# Fitting a helical minibinder to an outer membrane protein

How can a pair of helices grip a sheet of greasy side chains? The target, an outer membrane protein from Pseudomonadota, offers strands rich in aliphatic and aromatic residues, with charged groups in nearby loops. A binder must suit both their shape and their chemistry.

Target sequence: MKHTTLFSTLAAAIALGLASQPATALEKGDLLLRFGLANVSPNDGSSGGAGDNDAVGVEDDTQPFINVTWMLSDNLGLDVLGATPFTHDITLEGSGKIAETEQLPPTVGLQYHFTPQSNVRPYVGAGINYTTFFNEKATAVIDSISLDDSWGLAAQAGVDVDINRDWFFNADLRYMQIDTTAKTNLAEDIDVDIDPWVISLGVGMTF

Starting 67-residue minibinder: RRPRRSPARRELKALLLPAMIELIRAFVAAFRNPPRKKGDERAFLRAWFAFIRRIAARIAEVLSERQ

A model of the two together, with the target as the first chain:
């Protein structure tokens, strides 16, 4: 069983177990605050120079996230995702870790909630991701590295499940288009596709 | 929940929503005029960290009131 199938099965089981909870209607004007932990898991690839044949790897990281959604209607919300900076090790085949970087992937989008009147509220969404890299640090293998900022599309699917009148559980899966160019002291720039899955688990409340 | 939110929650919403809108405005501005050099993103990062700090402080306040 693949990881995505396991998550879907778990989400379904939680939803069935919590379906008897008192319903908390989600309505226009509500502000949803969610927080917890988010894991950024790259589907890395690379090309160009030393990065040919997917030689560059980007390791995952987990950080606290904060997500705020403003309901523009009973079903549709305007969504902002933030987190504390993620730190990623950058590897090169044959050399191991060659650098590390910090990044912030702020994402703004829209969420559509299918069943706002239910205590189980699945949703989907789409948006735009801006990822900025900073505090790039090279190891002894190279002298310097710089990563270009990225603008890309993002998609998400998730669920809010009421715990009680005040709190709900949240699980969310995002895919983000994050592509950058690594500029090093080597002769040729390296194009790096990060394109991560972002898995978030947390709790939230409605204002 | 709809008609009878606590005064603390109403106050928190009144702080969170403008912060969210400010961050979205900064995001749109960065999209329209993308940072071109390292360091050009400072204003956006400052807004982003201020947003995170403001939210985190208010989460802590809400959690303290429930104890």
């Amino acid at each position: 069983m693949k990881h995505t199938t396991l998550f879907s099965t778990l989400a379904a089981a939680i939803a069935l177990g919590l379906a008897s909870q008192p319903a908390t209607a989600l309505e226009k004007g509500d502000l949803l605050l969610r927080f917890g932990l988010a894991n950024v898991s790259p589907n890395d690839g690379s090309s160009g120079g030393a990065g040919d044949n997917d030689a560059v790897g980007v390791e995952d990281d987990t950080q606290p996230f904060i997500n705020v959604t403003w309901m523009l209607s009973d079903n549709l919300g305007l969504d902002v995702l933030g987190a504390t900076p993620f730190t990623h090790d950058i590897t090169l085949e044959g050399s191991g870790k060659i650098a590390e970087t910090e990044q912030l992937p702020p994402t703004v989008g829209l969420q559509y909630h299918f069943t706002p009147q239910s205590n189980v509220r699945p949703y989907v969404g789409a948006g735009i991701n801006y990822t900025t890299f900073f505090n790039e640090k090279a190891t002894a293998v190279i002298d310097s590295i710089s990563l270009d900022d990225s603008w890309g599309l993002a998609a998400q699917a998730g669920v809010d499940v009421d715990i009680n009148r005040d709190w709900f559980f949240n699980a969310d899966l995002r895919y983000m288009q994050i592509d950058t160019t690594a500029k090093t002291n080597l002769a040729e720039d390296i194009d790096v596709d990060i394109d991560p899955w972002v898995i978030s688990l947390g709790v939230g409340m409605t204002f | 929940r709809r008609p009878r939110r606590s005064p603390a929650r109403r106050e928190l919403k009144a702080l969170l929503l403008p912060a969210m809108i400010e961050l979205i405005r900064a995001f749109v501005a960065a999209f329209r005029n993308p940072p071109r050099k390292k360091g050009d993103e400072r204003a956006f990062l400052r807004a982003w960290f201020a947003f995170i700090r403001r939210i985190a402080a208010r989460i802590a306040e809400v959690l303290s009131e429930r104890q």

All structures and binding effects here come from computation, and none is measured. Each mutant is made from, and compared with, the best design so far, called the reference.

## 1. F31L

Problem: Does position 31, on the binder's first helix, need an aromatic ring?

Solution: F31L is predicted to leave stability about the same, so the reference stays. Both side chains rest against target W151, which suggests that leucine supplies enough nonpolar surface.

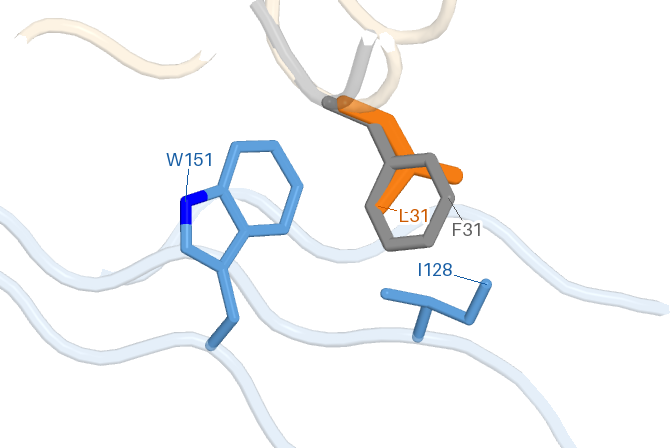
F31L beside target I128 and W151, with the old side chain gray, the new one orange and target residues blue. Each close-up shows one of several predicted models, with close polar atoms joined by dashes; the discussion ignores those that don't recur across predictions.

## 2. A30H

Problem: What happens when the neighboring alanine becomes a larger, polar histidine?

Solution: A30H is expected to make little difference and is set aside. Histidine keeps alanine's contact with target W151 and adds packing and a hydrogen bond to target Y130. The cost of stripping water from histidine may cancel that gain.

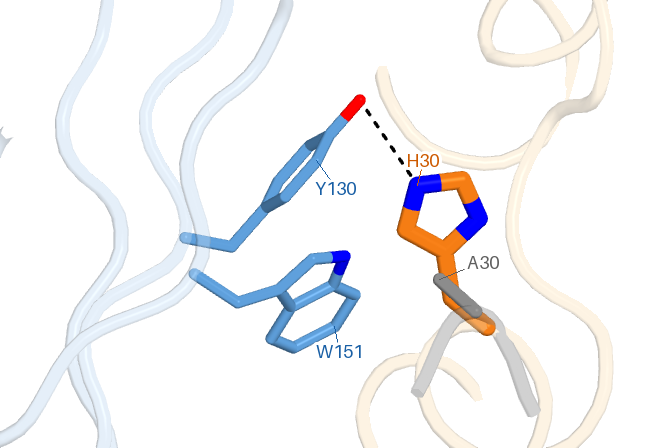
A30H with target Y130 and W151.

## 3. I21Q

Problem: How does a polar amide fare in place of isoleucine on the first helix?

Solution: The prediction for I21Q is essentially neutral, and isoleucine stays. Either residue only grazes target W70, so the position probably contributes little to the interface.

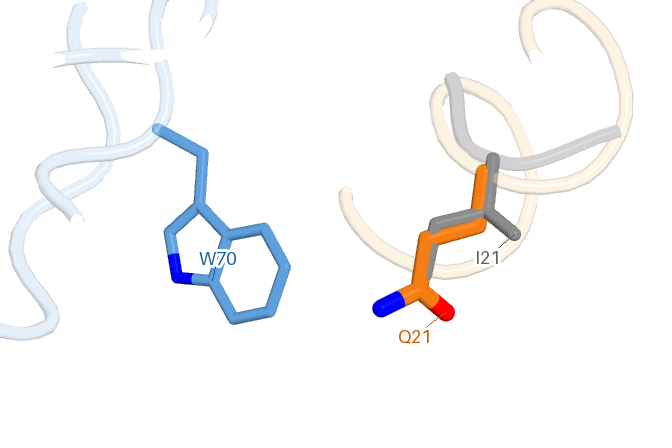
I21Q near target W70.

## 4. F49L

Problem: On the second helix, what follows from trading phenylalanine for leucine?

Solution: F49L is expected neither to help nor to hurt, leaving the reference unchanged. The ring lies against target P85 and L104, whereas leucine finds no lasting partner. Binder L45 picks up target L104, perhaps compensating.

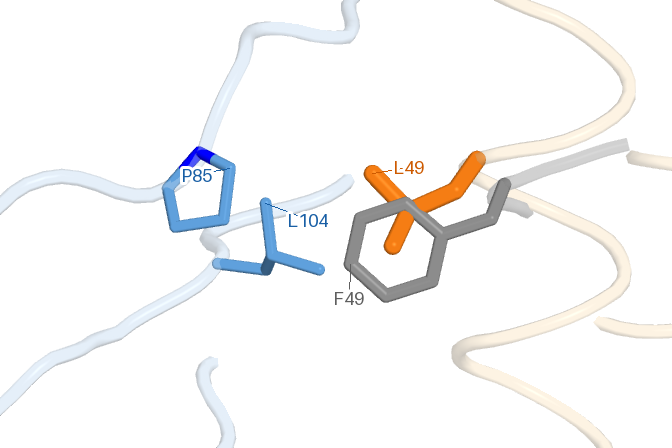
F49L with target P85 and L104.

## 5. R9L

Problem: Early in the first helix, does a charged arginine or a nonpolar leucine serve better?

Solution: R9L is predicted to stabilize the complex, and this mutant becomes the reference. Arginine forms a salt bridge with target D166, hydrogen-bonds to the backbone of target T206 and touches target F207. Leucine gives up the polar bonds and sits against target M205 and F207.

Nearby, binder L12 and L16 gain target L33, and binder L17 gains target L31, while binder R2 and R5 lose salt bridges. A more continuous hydrophobic seam plausibly outweighs the lost charge pairs.

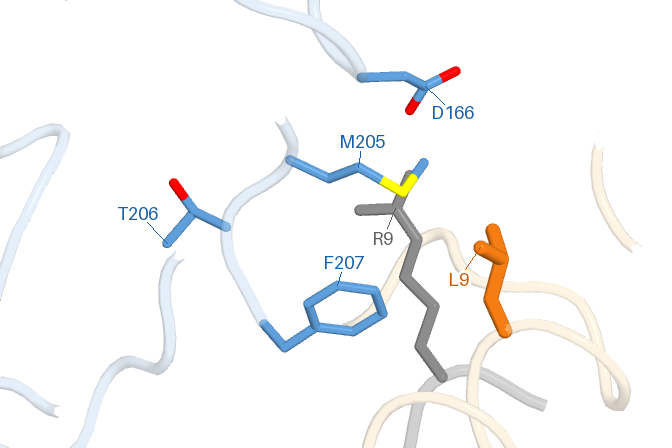
R9L among target D166, M205, T206 and F207.

## 6. L16F

Problem: What does a larger hydrophobic residue do farther along that seam?

Solution: L16F is predicted to destabilize the complex greatly and is dropped. Phenylalanine touches the same target residues as leucine, L31, L33 and F207, so its partners alone do not explain the loss. Binder L12 loses target L33, hinting that the rigid ring disturbs neighboring packing.

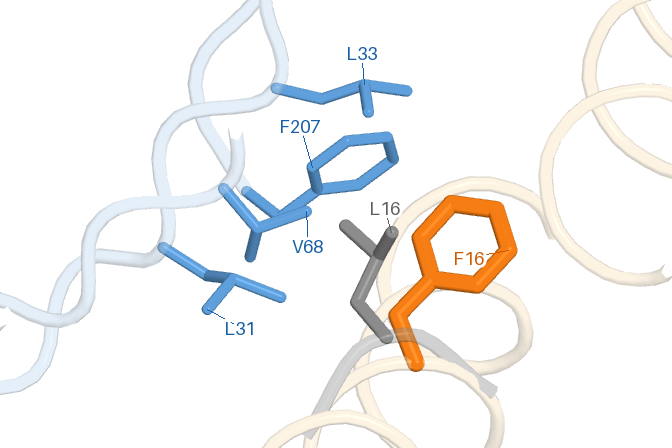
L16F with target L31, L33, V68 and F207.

## 7. I55V

Problem: Does trimming one carbon from a second-helix isoleucine matter?

Solution: Predicted stability hardly moves with I55V, and the reference stands. Isoleucine reaches target L33 and I66, while valine reaches only I66. The contact with target L33 seems dispensable here, perhaps because the first helix also covers it.

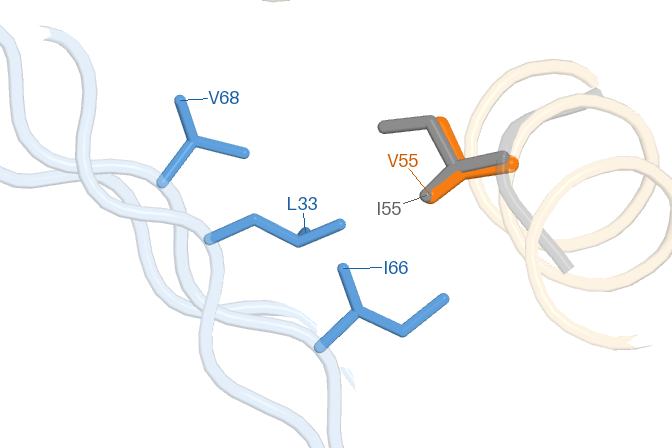
I55V beside target L33, I66 and V68.

## 8. F27M

Problem: How does flexible methionine compare with a phenylalanine on the first helix?

Solution: F27M comes out about even in the prediction and is not kept. Methionine retains target P106, V108 and W151 but loses I128 and Y130. Its pliable nonpolar chain may fill enough of the same space.

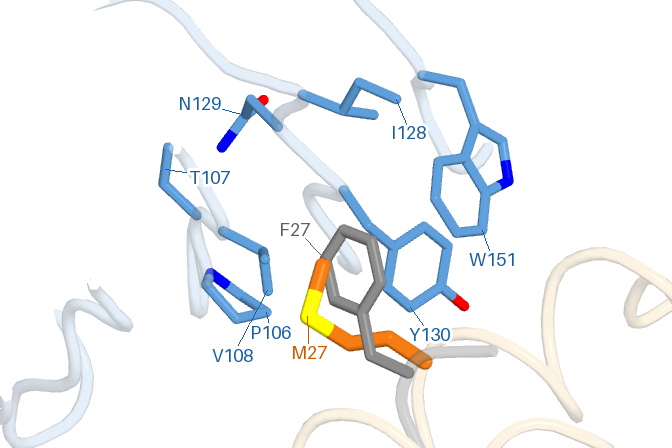
F27M amid target residues including P106, V108, I128, Y130 and W151.

## 9. R5G

Problem: What if an arginine in the binder's opening loop loses its whole side chain?

Solution: No clear effect is expected from R5G, so arginine remains. In the reference it hydrogen-bonds to the backbone of target T206, while glycine makes no persistent contact. That bond, coming from a possibly mobile loop, appears to be worth little.

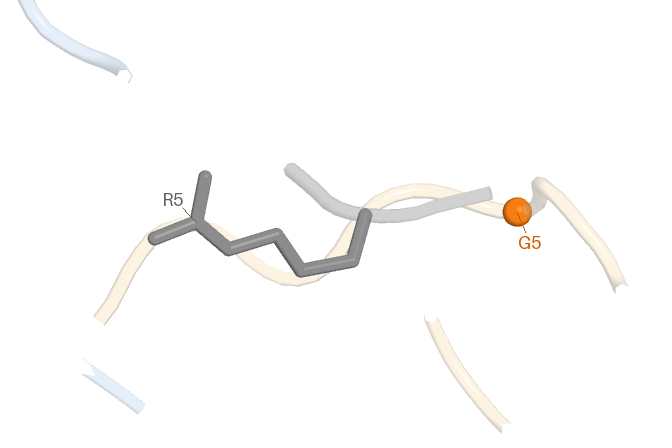
R5G, with the old binder laid onto the new pose and no target residue close enough to draw.

## 10. K13R

Problem: Does the kind of positive group matter at position 13 of the first helix?

Solution: K13R is predicted to be an even trade, and lysine stays. Both residues lean on target F207, and arginine's guanidinium group finds no new partner.

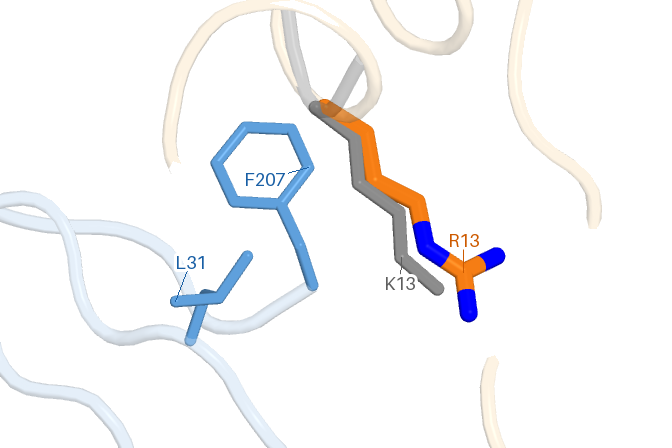
K13R with target L31 and F207.

## 11. L12V

Problem: One position earlier, what comes of shortening leucine to valine?

Solution: L12V is expected to hurt and is discarded. Leucine spans target L33 and F207, but valine reaches only F207. Binder L9 also loses target M205, and binder L16 loses target L33 and F207. Despite new contacts from binder K13 and V62, the shorter side chain seems to loosen the seam.

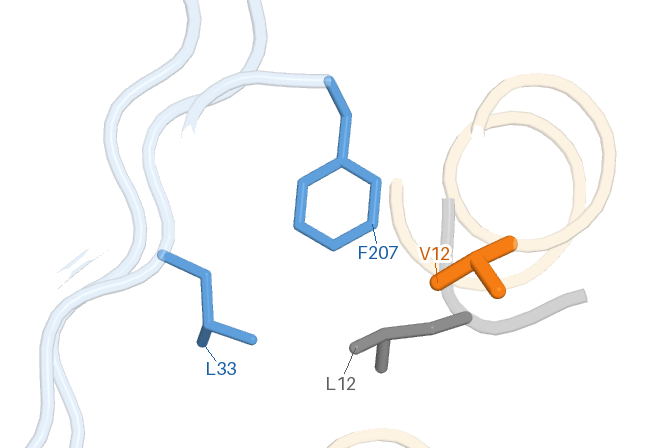
L12V beside target L33 and F207.

## 12. R1M

Problem: What does methionine do in place of the binder's very first arginine?

Solution: With R1M, the modelled complex is about as stable as before, and the reference holds. Arginine merely brushes target A25, E27 and D30, whereas methionine lies against target D166. A chain end may be too flexible to profit from that contact.

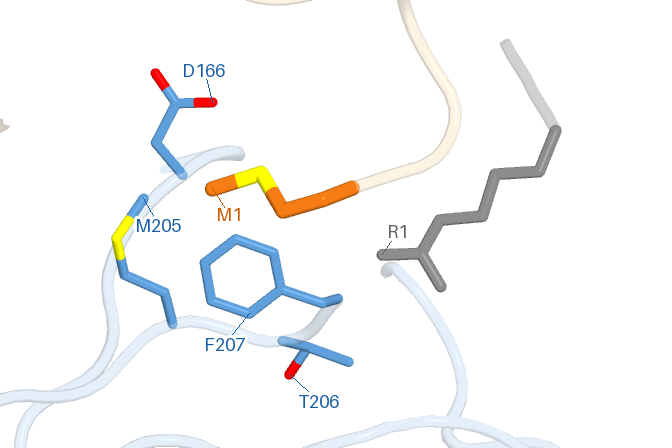
R1M near target D166, M205, T206 and F207, with the old binder laid onto the new pose.

## 13. L16Q

Problem: How does position 16 respond to a polar residue of roughly leucine's size?

Solution: L16Q is expected to hurt severely, so leucine stays. Leucine nestles among target L31, L33 and F207, but the mutant cannot be placed reliably on the target, leaving its contacts unknown. A likely cause is the cost of burying an amide without hydrogen-bond partners.

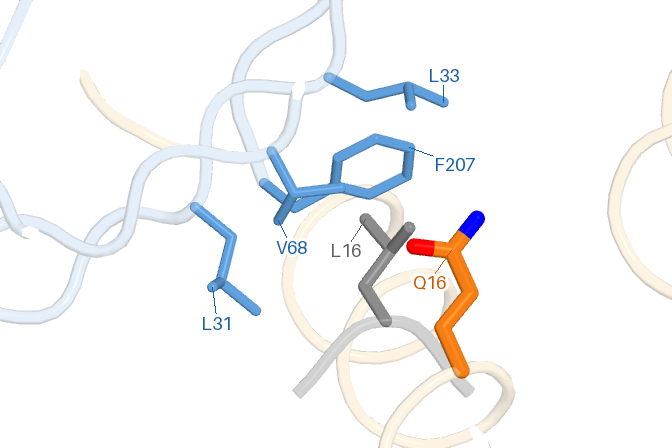
L16Q laid onto the earlier design's pose, with target L31, L33, V68 and F207.

## 14. F31I

Problem: Back at binder position 31, how does isoleucine compare with phenylalanine?

Solution: F31I is predicted to destabilize the complex and is rejected. Both residues touch target W151, so the contacts offer no explanation. Since leucine is tolerated in the starting design, isoleucine's branching next to the backbone may be what fits poorly.

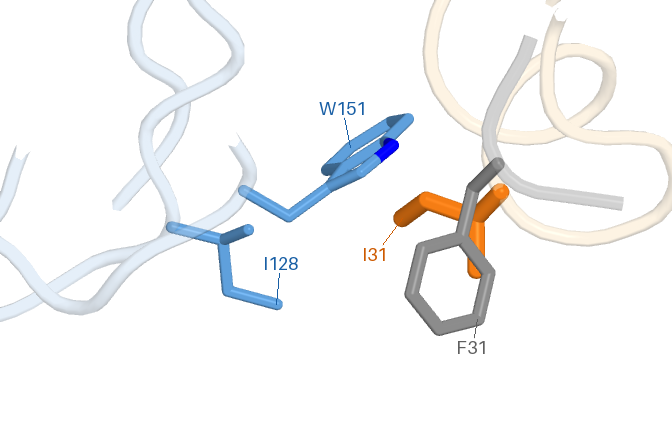
F31I with target I128 and W151.

## 15. W48N

Problem: What happens when a bulky tryptophan on the second helix becomes a small, polar asparagine?

Solution: W48N is expected to help, and the mutant becomes the reference. Tryptophan contacts target L81, G82, L104 and P106 and hydrogen-bonds to the backbone of target A83. Asparagine keeps only L104 and P106.

Elsewhere, binder L16 gains target V68, binder A30 gains target Y130, and binder F27 exchanges target I128 for T107. Removing bulk may let the helices settle differently, though the contacts do not establish this.

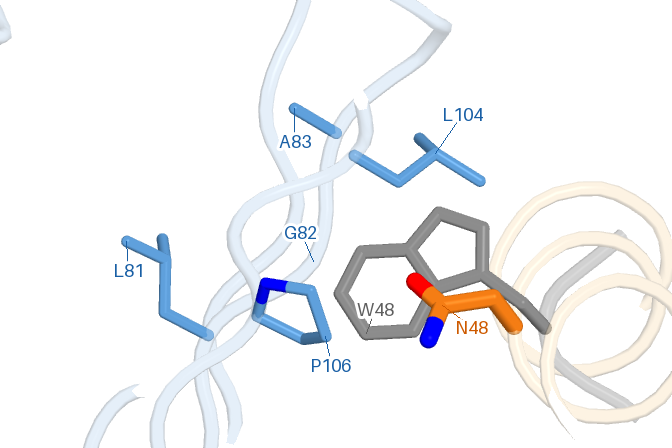
W48N among target L81, G82, A83, L104 and P106.

## The resulting design

The best design carries R9L/W48N and is predicted to form a far more stable complex than the starting binder, with a confidently modelled interface.

Final sequence: RRPRRSPALRELKALLLPAMIELIRAFVAAFRNPPRKKGDERAFLRANFAFIRRIAARIAEVLSERQ

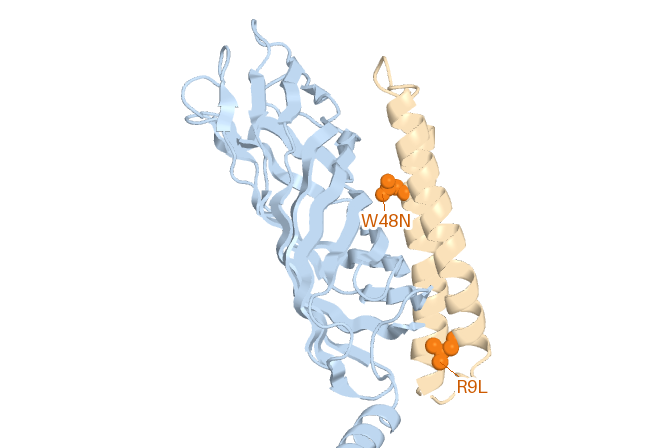
The whole final complex, with the target pale blue, the binder pale orange and the R9L/W48N side chains as orange spheres.

## What does this target want?

The predictions favor a hydrophobic seam along the first helix, where binder L9, L12 and L16 cover target L31, L33, V68, M205 and F207. Leucine is preferred to every alternative tried at these positions. Binder M20 and I24 extend the seam over target L78 and V80, although neither is tested by a change. Near target W151, binder positions 27 and 31 suit phenylalanine but accept methionine and leucine, respectively.

On the second helix, the predictions favor asparagine over tryptophan at position 48, among untested nonpolar contacts from binder F44, F51, I52 and I59. Binder R4 and K38, also untested, pair with target D166 and E136 in the loops.

The choices to avoid, as modelled, are arginine at binder position 9, a shortened side chain at 12, aromatic bulk or a polar amide at 16, isoleucine at 31 and tryptophan at 48.